User: How can a nanobody grip a site where exposed strand backbone and nonpolar side chains lie beside acidic groups? The target is a DUF2442 domain-containing protein from Kaistia.

Target sequence: MKIDPVAIDAAVTKDALLVSLADGRELATPIDWFPRLVGATRAERENWQITGRGEALHWPDLGEDIAVASLLRIS

Starting nanobody: QVQLVETGGGLVQPGGSLKLSCAASGSSIRNYRVGWYRQAPGKQRELVATMLGSVVIYSEDSVKGRFTISRDNAKNTVYLQMNSLKPEDTAVYYCNANRGSDPGLNYWGQGTQVTVSS

The predicted pose of the binder on its target:
């Protein structure tokens, strides 16, 4: 079985969603893929949680869930 | 455990430059969010700049264009290049390494004094 990606940190910039993985990979996905993040305030963008033991990111204020696997298929 | 040691502070005239270094030991900080903070006398510690991986994710408005955070993972070191220094930049500068997923992985250096005075 391939090693599952585990997110350990994230940030939202004006241009991208950044995700750091436990295995050392750094993912950058254009923010335009995530309209709820584009339209959010800085405080809302910064308020995220790692869920699914590192498999997903959740933004409670936005109701947004982003699976790490989805980021890997696109990047 | 990670230990952080800042160097490169000192006394400099307005308009001058300094480059701060933060050497990490014990473990690699390559997967850590890294940043520089500063605390002036009588003020709260404030965030100056931070990086996630190789990307600068925050820089305080008053230092944009003048200060540049960078890192060299091969040397396990974080830098702050400070140009066009002003008296209001006078503070103790602290290096930080942390991970957003784990509050227990949060390490601070002892700080290095930067004094900008004519």
């Amino acid at each position: 079985m391939k090693i599952d990606p585990v997110a350990i940190d994230a940030a939202v910039t004006k241009d991208a969603l950044l995700v750091s993985l436990a295995d050392g990979r750094e993912l950058a996905t254009p923010i335009d893929w995530f309209p709820r993040l584009v339209g959010a305030t800085r405080a809302e963008r910064e308020n995220w949680q790692i869920t699914g033991r590192g498999e997903a990111l959740h933004w409670p204020d936005l109701g947004e869930d982003i699976a790490v696997a989805s980021l890997l298929r696109i990047s | 455990q990670v230990q952080l040691v800042e160097t490169g502070g000192g006394l400099v005239q307005p308009g001058g430059s300094l480059k701060l270094s933060c050497a990490a030991s014990g473990s690699s900080i390559r997967n850590y969010r890294v940043g520089w903070y500063r605390q002036a006398p009588g003020k709260q510690r404030e965030l100056v700049a931070t990086m996630l991986g190789s990307v600068v994710i925050y820089s305080e408005d008053s230092v944009k264009g003048r200060f540049t955070i960078s890192r060299d993972n091969a040397k396990n070191t974080v830098y702050l290049q400070m140009n066009s220094l002003k008296p209001e930049d006078t503070a103790v500068y602290y290096c930080n390494a942390n991970r957003g997923s784990d509050p227990g992985l949060n390490y601070w250096g002892q700080g290095t004094q930067v004094t900008v005075s004519s």

Advisor: It has to cover nonpolar surface while giving hydrogen-bond partners to the polar groups it takes away from water. The structures and binding effects discussed here are all computed, not measured. Numbering is sequential along each chain, with no antibody scheme. Each mutant carries swaps in the nanobody and is compared with the parent, the best design so far.

User: In CDR3, S101 touches target I8 and hydrogen-bonds to its backbone through both main chain and side chain. What does S101F do?

Advisor: It is predicted to destabilize the complex, and no reliable pose emerges. Phenylalanine lacks the hydroxyl and may be too bulky so close to the target strand.

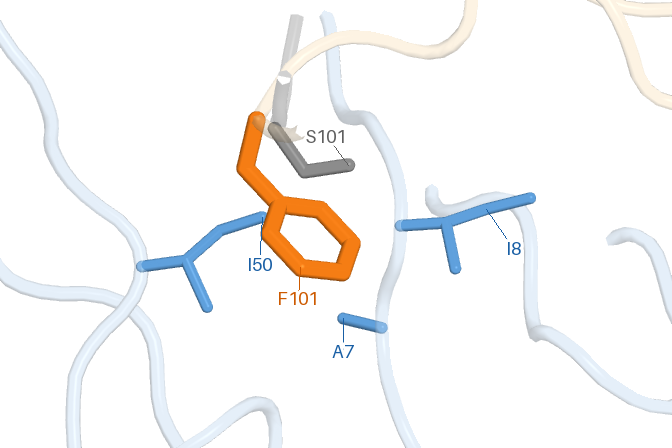
S101F near target A7, I8 and I50, with the old side chain gray, the new one orange and target residues blue. Throughout, dashed lines are the polar contacts of just the one model drawn; some don't hold up in repeat predictions, and the text doesn't count them.

User: N31 in CDR1 rests on target I8, and the backbone of S54 in CDR2 bonds to target E26. What about N31L with S54Y?

Advisor: This pair is predicted to stabilize the complex and becomes the parent. L31 still meets I8, while Y54 has no lasting contact. Leucine plausibly suits that nonpolar neighbor, but neither swap is isolated.

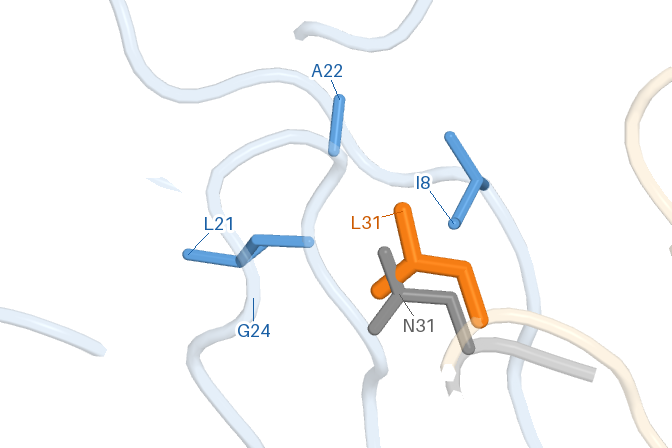
N31L near target I8, L21, A22 and G24.

User: R99 lies against target I8, and G100's backbone bonds to target D9. How do R99G and G100F fare?

Advisor: They are predicted to destabilize the complex greatly, leaving the pose uncertain. Lost packing or an ill-fitting ring could be responsible.

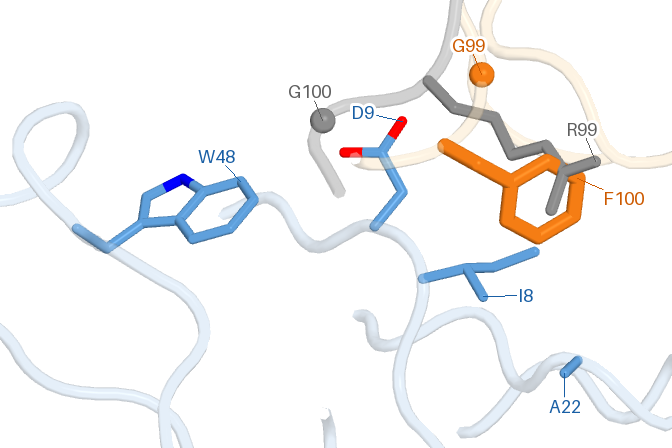
G100F and R99G on the parent's pose, near target I8, D9, A22 and W48.

User: I57 contacts target A11, and N98 grazes target D9. And with I57L plus N98K?

Advisor: The prediction is a less stable complex. L57 keeps A11 and L31 reaches target G24, but K98 finds no steady partner. L52 leaves target A11 and L18, and G100 loses its D9 bond, suggesting a shifted fit.

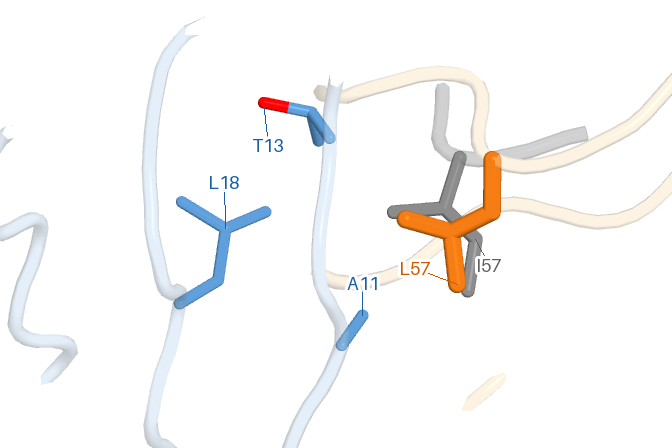
I57L near target A11, T13 and L18.

User: What if L31T, at the contact with target I8, accompanies G100L, at the bond to target D9?

Advisor: Strong destabilization is predicted. T31 still touches I8 and L100 reaches target W48, but the D9 bond disappears, as does S101's main-chain bond to I8. The new packing may not repay those losses.

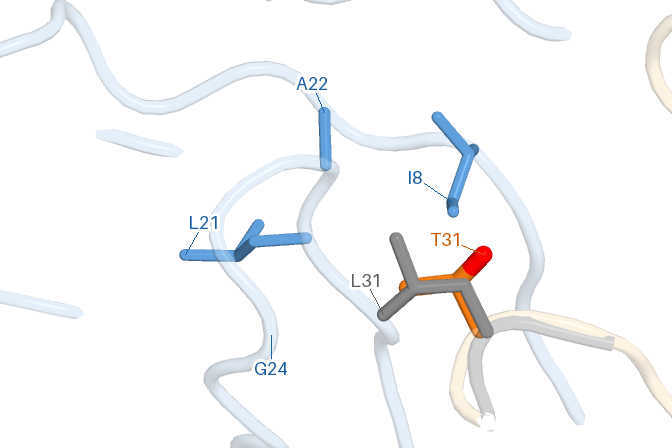
L31T near target I8, L21, A22 and G24.

User: How about I57A and R99G, where the old residues touch target A11 and I8, respectively?

Advisor: The mutant is predicted to be far less stable as a complex, with no dependable pose. Both swaps remove packing surface, and glycine may also loosen CDR3.

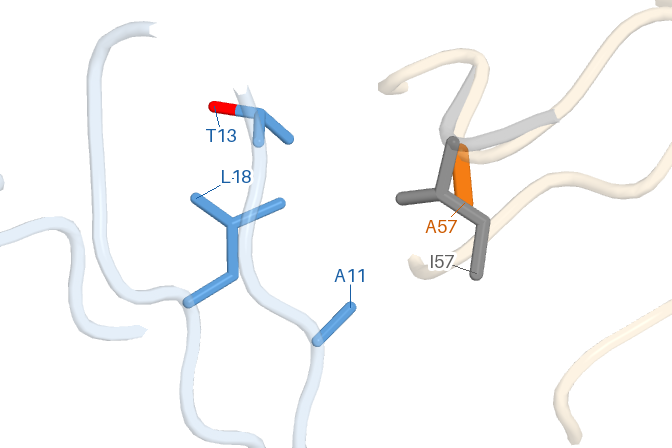
I57A on the parent's pose, near target A11, T13 and L18.

User: R33 in CDR1 forms a salt bridge with target D9 and bonds to target A10's backbone, while L31 covers target I8. What follows from L31V with R33T?

Advisor: A large predicted destabilization, without a credible pose. Threonine has neither arginine's charge nor its reach, a likely cause, though valine may contribute.

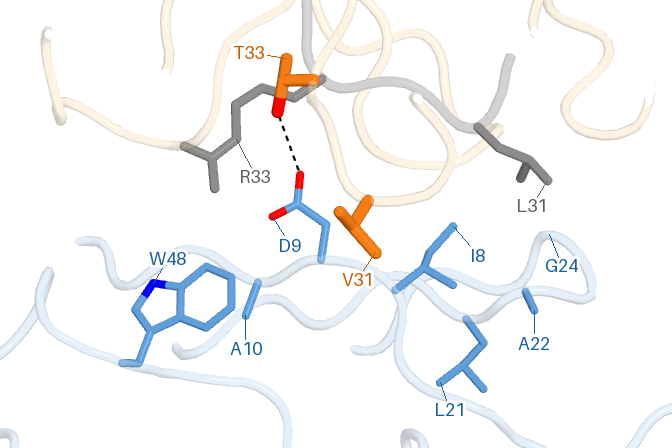
R33T and L31V near target I8, D9, A10 and L21.

User: And G100R alone, where glycine's backbone bonds to target D9?

Advisor: It is predicted to stabilize the complex, so it is carried forward. R100 lies against target D9 and W48 and bonds to W48's backbone. Its long side chain and polar tip apparently outweigh losing the glycine's bond and S101's side-chain bond to target I8.

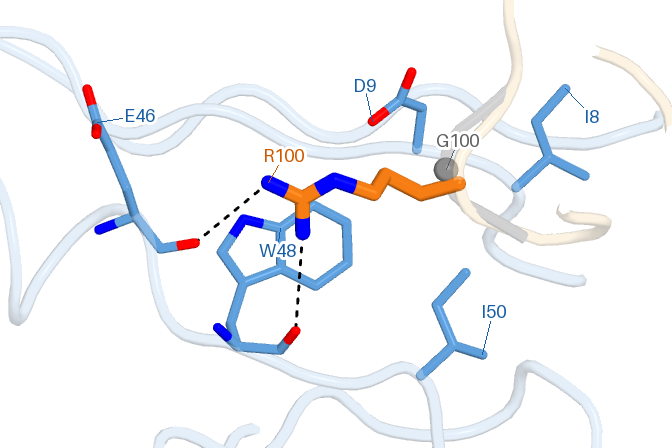
G100R near target D9, E46 and W48.

User: In CDR2, L52 covers target D9, A10 and L18, and G53 brushes target E26. What do L52N and G53N do?

Advisor: Together they are predicted to destabilize the complex severely. N52 only skims target S20 and E26, N53 holds nothing, and R100 leaves D9. R33 gains a salt bridge to target E46 and Y54 meets E26, but these seem poor compensation for leucine's packing.

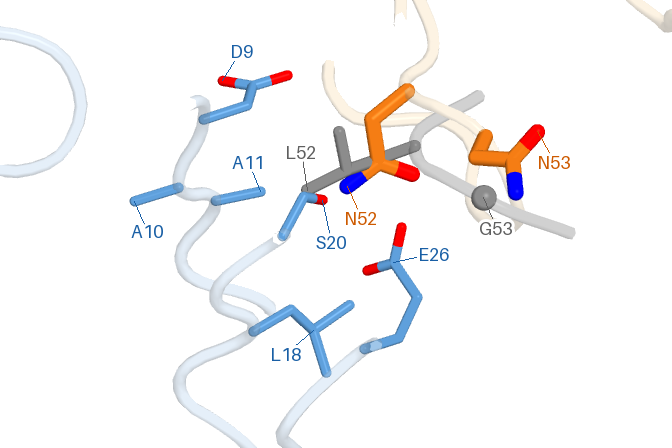
L52N and G53N near target D9, A10, L18 and E26.

User: Suppose L52N, at that same patch, comes with L31W, at target I8?

Advisor: Predicted stability falls sharply, and the binder has no well-defined placement. Asparagine may cover the patch poorly, or tryptophan may crowd I8.

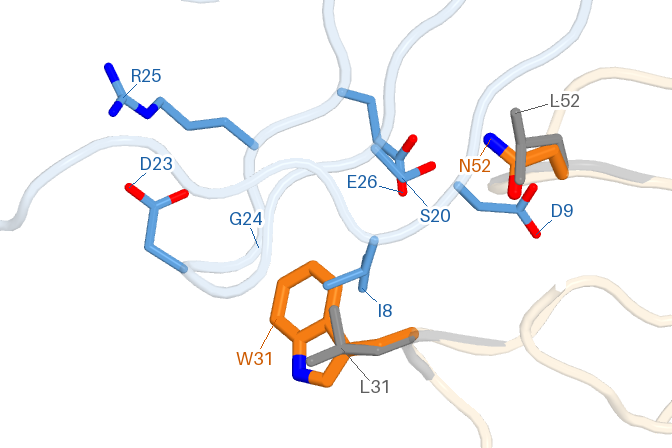
L52N and L31W on the parent's pose, near target I8, D9, S20 and E26.

User: What about L52K alone, where leucine touches target D9, A10 and L18?

Advisor: Lysine is predicted to destabilize the complex greatly and yields no trustworthy pose. Despite the nearby acids, burying a charge against L18 is probably costly.

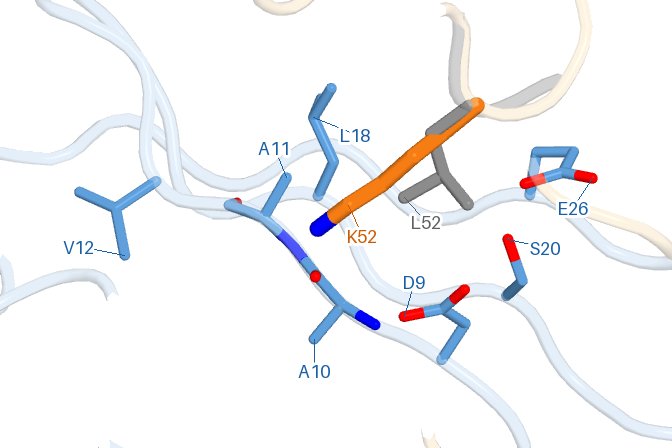
L52K on the parent's pose, near target D9, A10 and L18.

User: R33 pairs with target D9 and bonds to target A10's backbone. How does R33W compare?

Advisor: The complex is predicted to be much less stable, and its arrangement is unresolved. Tryptophan offers bulk but no salt bridge, which suggests that arginine's charged tip matters.

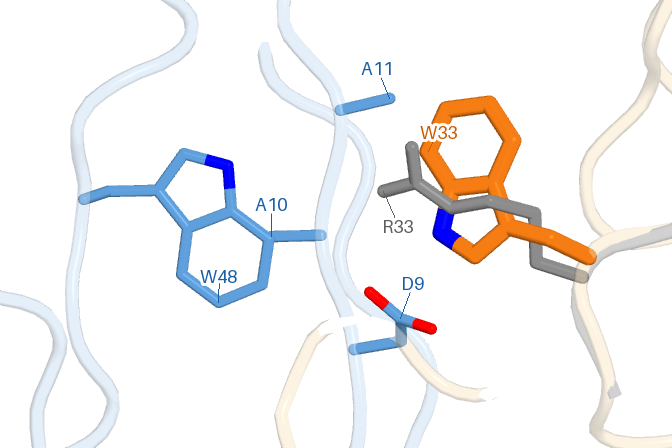
R33W near target D9, A10 and W48.

User: R100 touches target D9 and W48 and bonds to W48's backbone. What happens with R100N?

Advisor: That swap is predicted to destabilize the complex. N100 touches both residues but loses the hydrogen bond, probably because it is too short.

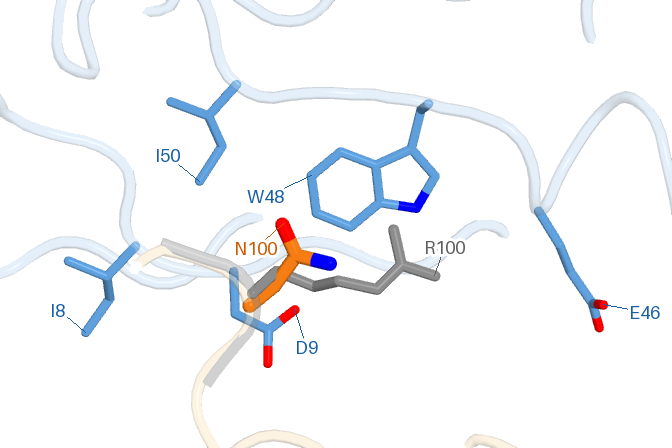
R100N near target D9, E46 and W48.

User: And R100V, at those same contacts?

Advisor: Destabilization is predicted here too. Valine also keeps the packing without the bond, so arginine's advantage seems to lie in its reach and charged, hydrogen-bonding tip.

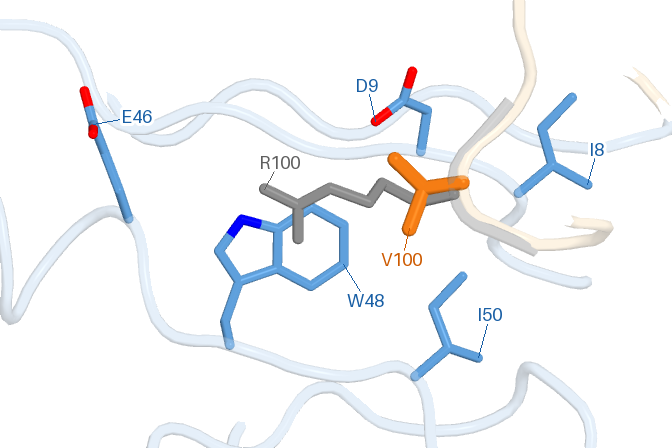
R100V near target D9, E46 and W48.

User: L31 sits on target I8, while Y54 lacks a steady partner. What if L31N and Y54S restore the starting residues?

Advisor: Reverting is predicted to destabilize the complex. N31 merely grazes target I8, A22 and G24, and S54 makes no stable contact. That fits a packing role for leucine, though the swaps again come together.

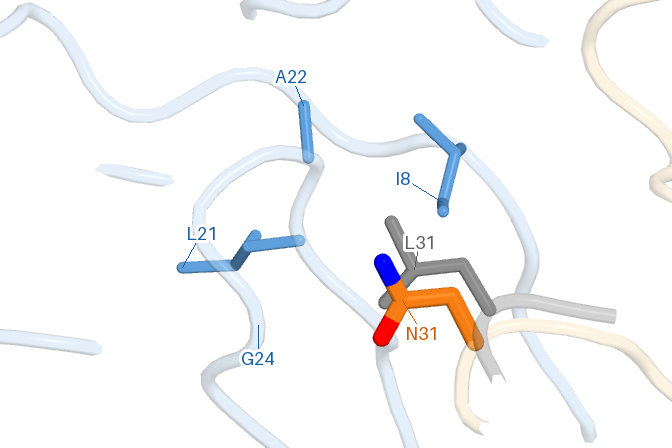
L31N near target I8, L21, A22 and G24.

User: How does L52Q fare on the patch of target D9, A10 and L18?

Advisor: It is predicted to destabilize the complex, though less than lysine. Q52 keeps D9 and A10 and bonds to target S20 and L18's backbone, but packing on L18 is lost, and R100 leaves D9. Those bonds may only partly replace nonpolar coverage.

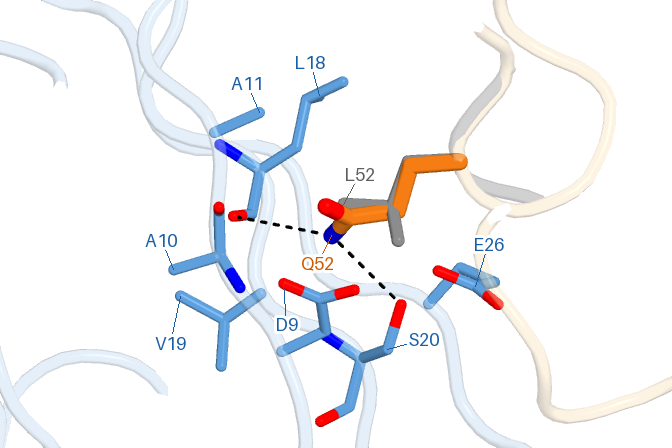
L52Q near target D9, A10, L18 and S20.

User: G53 skims target E26, and V55 leans on target L18. What about G53S with V55T?

Advisor: The pair is predicted to stabilize the complex and joins the parent. T55 keeps L18 while its side chain bonds to E26, as do the backbones of S53, Y54 and T55. Y54 and L52 also settle against E26, although L52 leaves target A10. Threonine preserves valine's shape and adds a hydroxyl, which plausibly suits this mixed surface, but the credit cannot be divided.

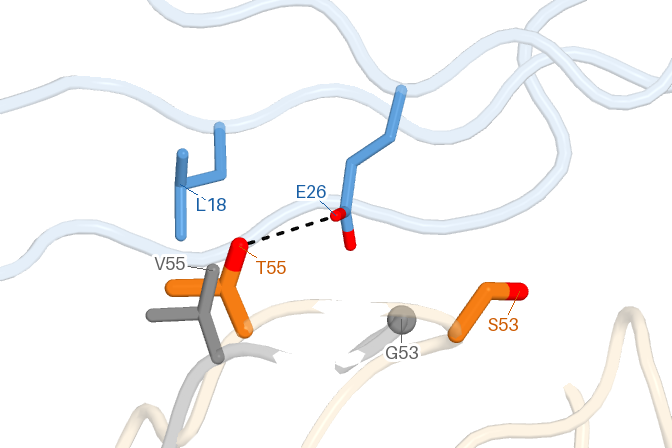
V55T and G53S near target L18 and E26.

User: S53 and Y54 both bond to target E26 through their backbones, and Y54 also rests against it. What do S53L and Y54G do?

Advisor: They are predicted to destabilize the complex substantially. L53 touches target S20 and E26, G54 loses contact, and the loop's backbone bonds to E26 vanish. L52 trades target L18 and E26 for A10. The loop probably changes shape.

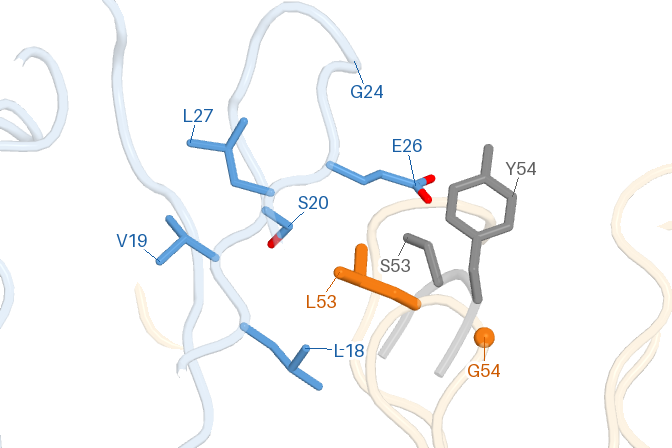
S53L and Y54G near target L18, S20 and E26.

User: Y58 meets R42 on a target helix, and G104 has no regular contact. How about Y58W with G104A?

Advisor: A less stable complex is predicted. W58 keeps R42 and A104 stays unengaged, but S53 and T55 lose their backbone bonds to target E26, and I57 loses a contact with target T13. Either swap might shift the binder; the contacts do not show which.

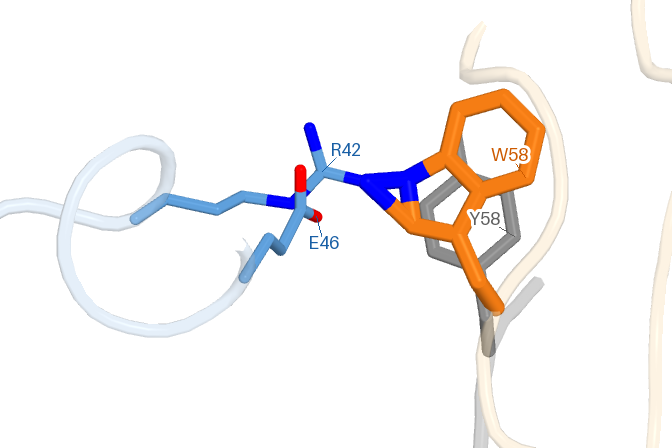
Y58W near target R42 and E46.

User: Which design comes out best overall?

Advisor: The one carrying N31L, G53S, S54Y, V55T and G100R. It is predicted to form a far more stable complex than the start, with moderate confidence in the modelled interface.

Final nanobody: QVQLVETGGGLVQPGGSLKLSCAASGSSIRLYRVGWYRQAPGKQRELVATMLSYTVIYSEDSVKGRFTISRDNAKNTVYLQMNSLKPEDTAVYYCNANRRSDPGLNYWGQGTQVTVSS

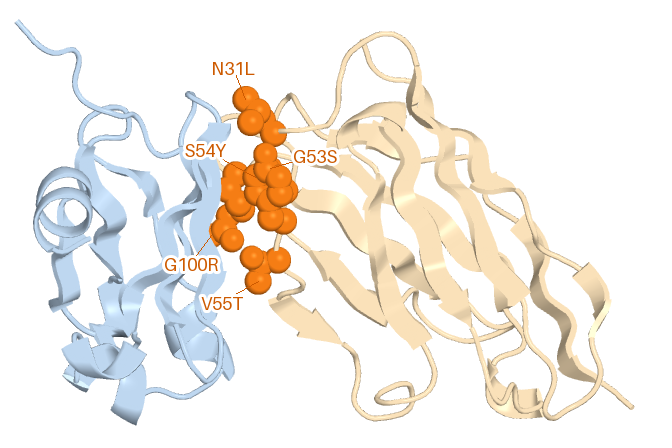
The final complex, with the target pale blue, the binder pale orange and side chains that differ from the start as orange spheres.

User: What does this target want from a binder?

Advisor: Along the target's I8–A10 strand, the predictions favor arginine at binder position 33 for D9 and the A10 backbone, and a small serine at 101 for I8. Arginine at 100 bridges target D9 and W48. Around target L18 and E26, they favor leucine at 52 and a loop that offers hydrogen bonds, here S53, Y54 and T55.

The binder's L31 and R99 cover target I8, I57 covers target A11 and T13, and Y58 meets target R42, though these positions change only in paired swaps.

The predictions argue against bulk at 101, shorter side chains in place of R100, loss of the charge at 33, polar or charged residues at 52, and swaps that pull the CDR2 backbone away from target E26.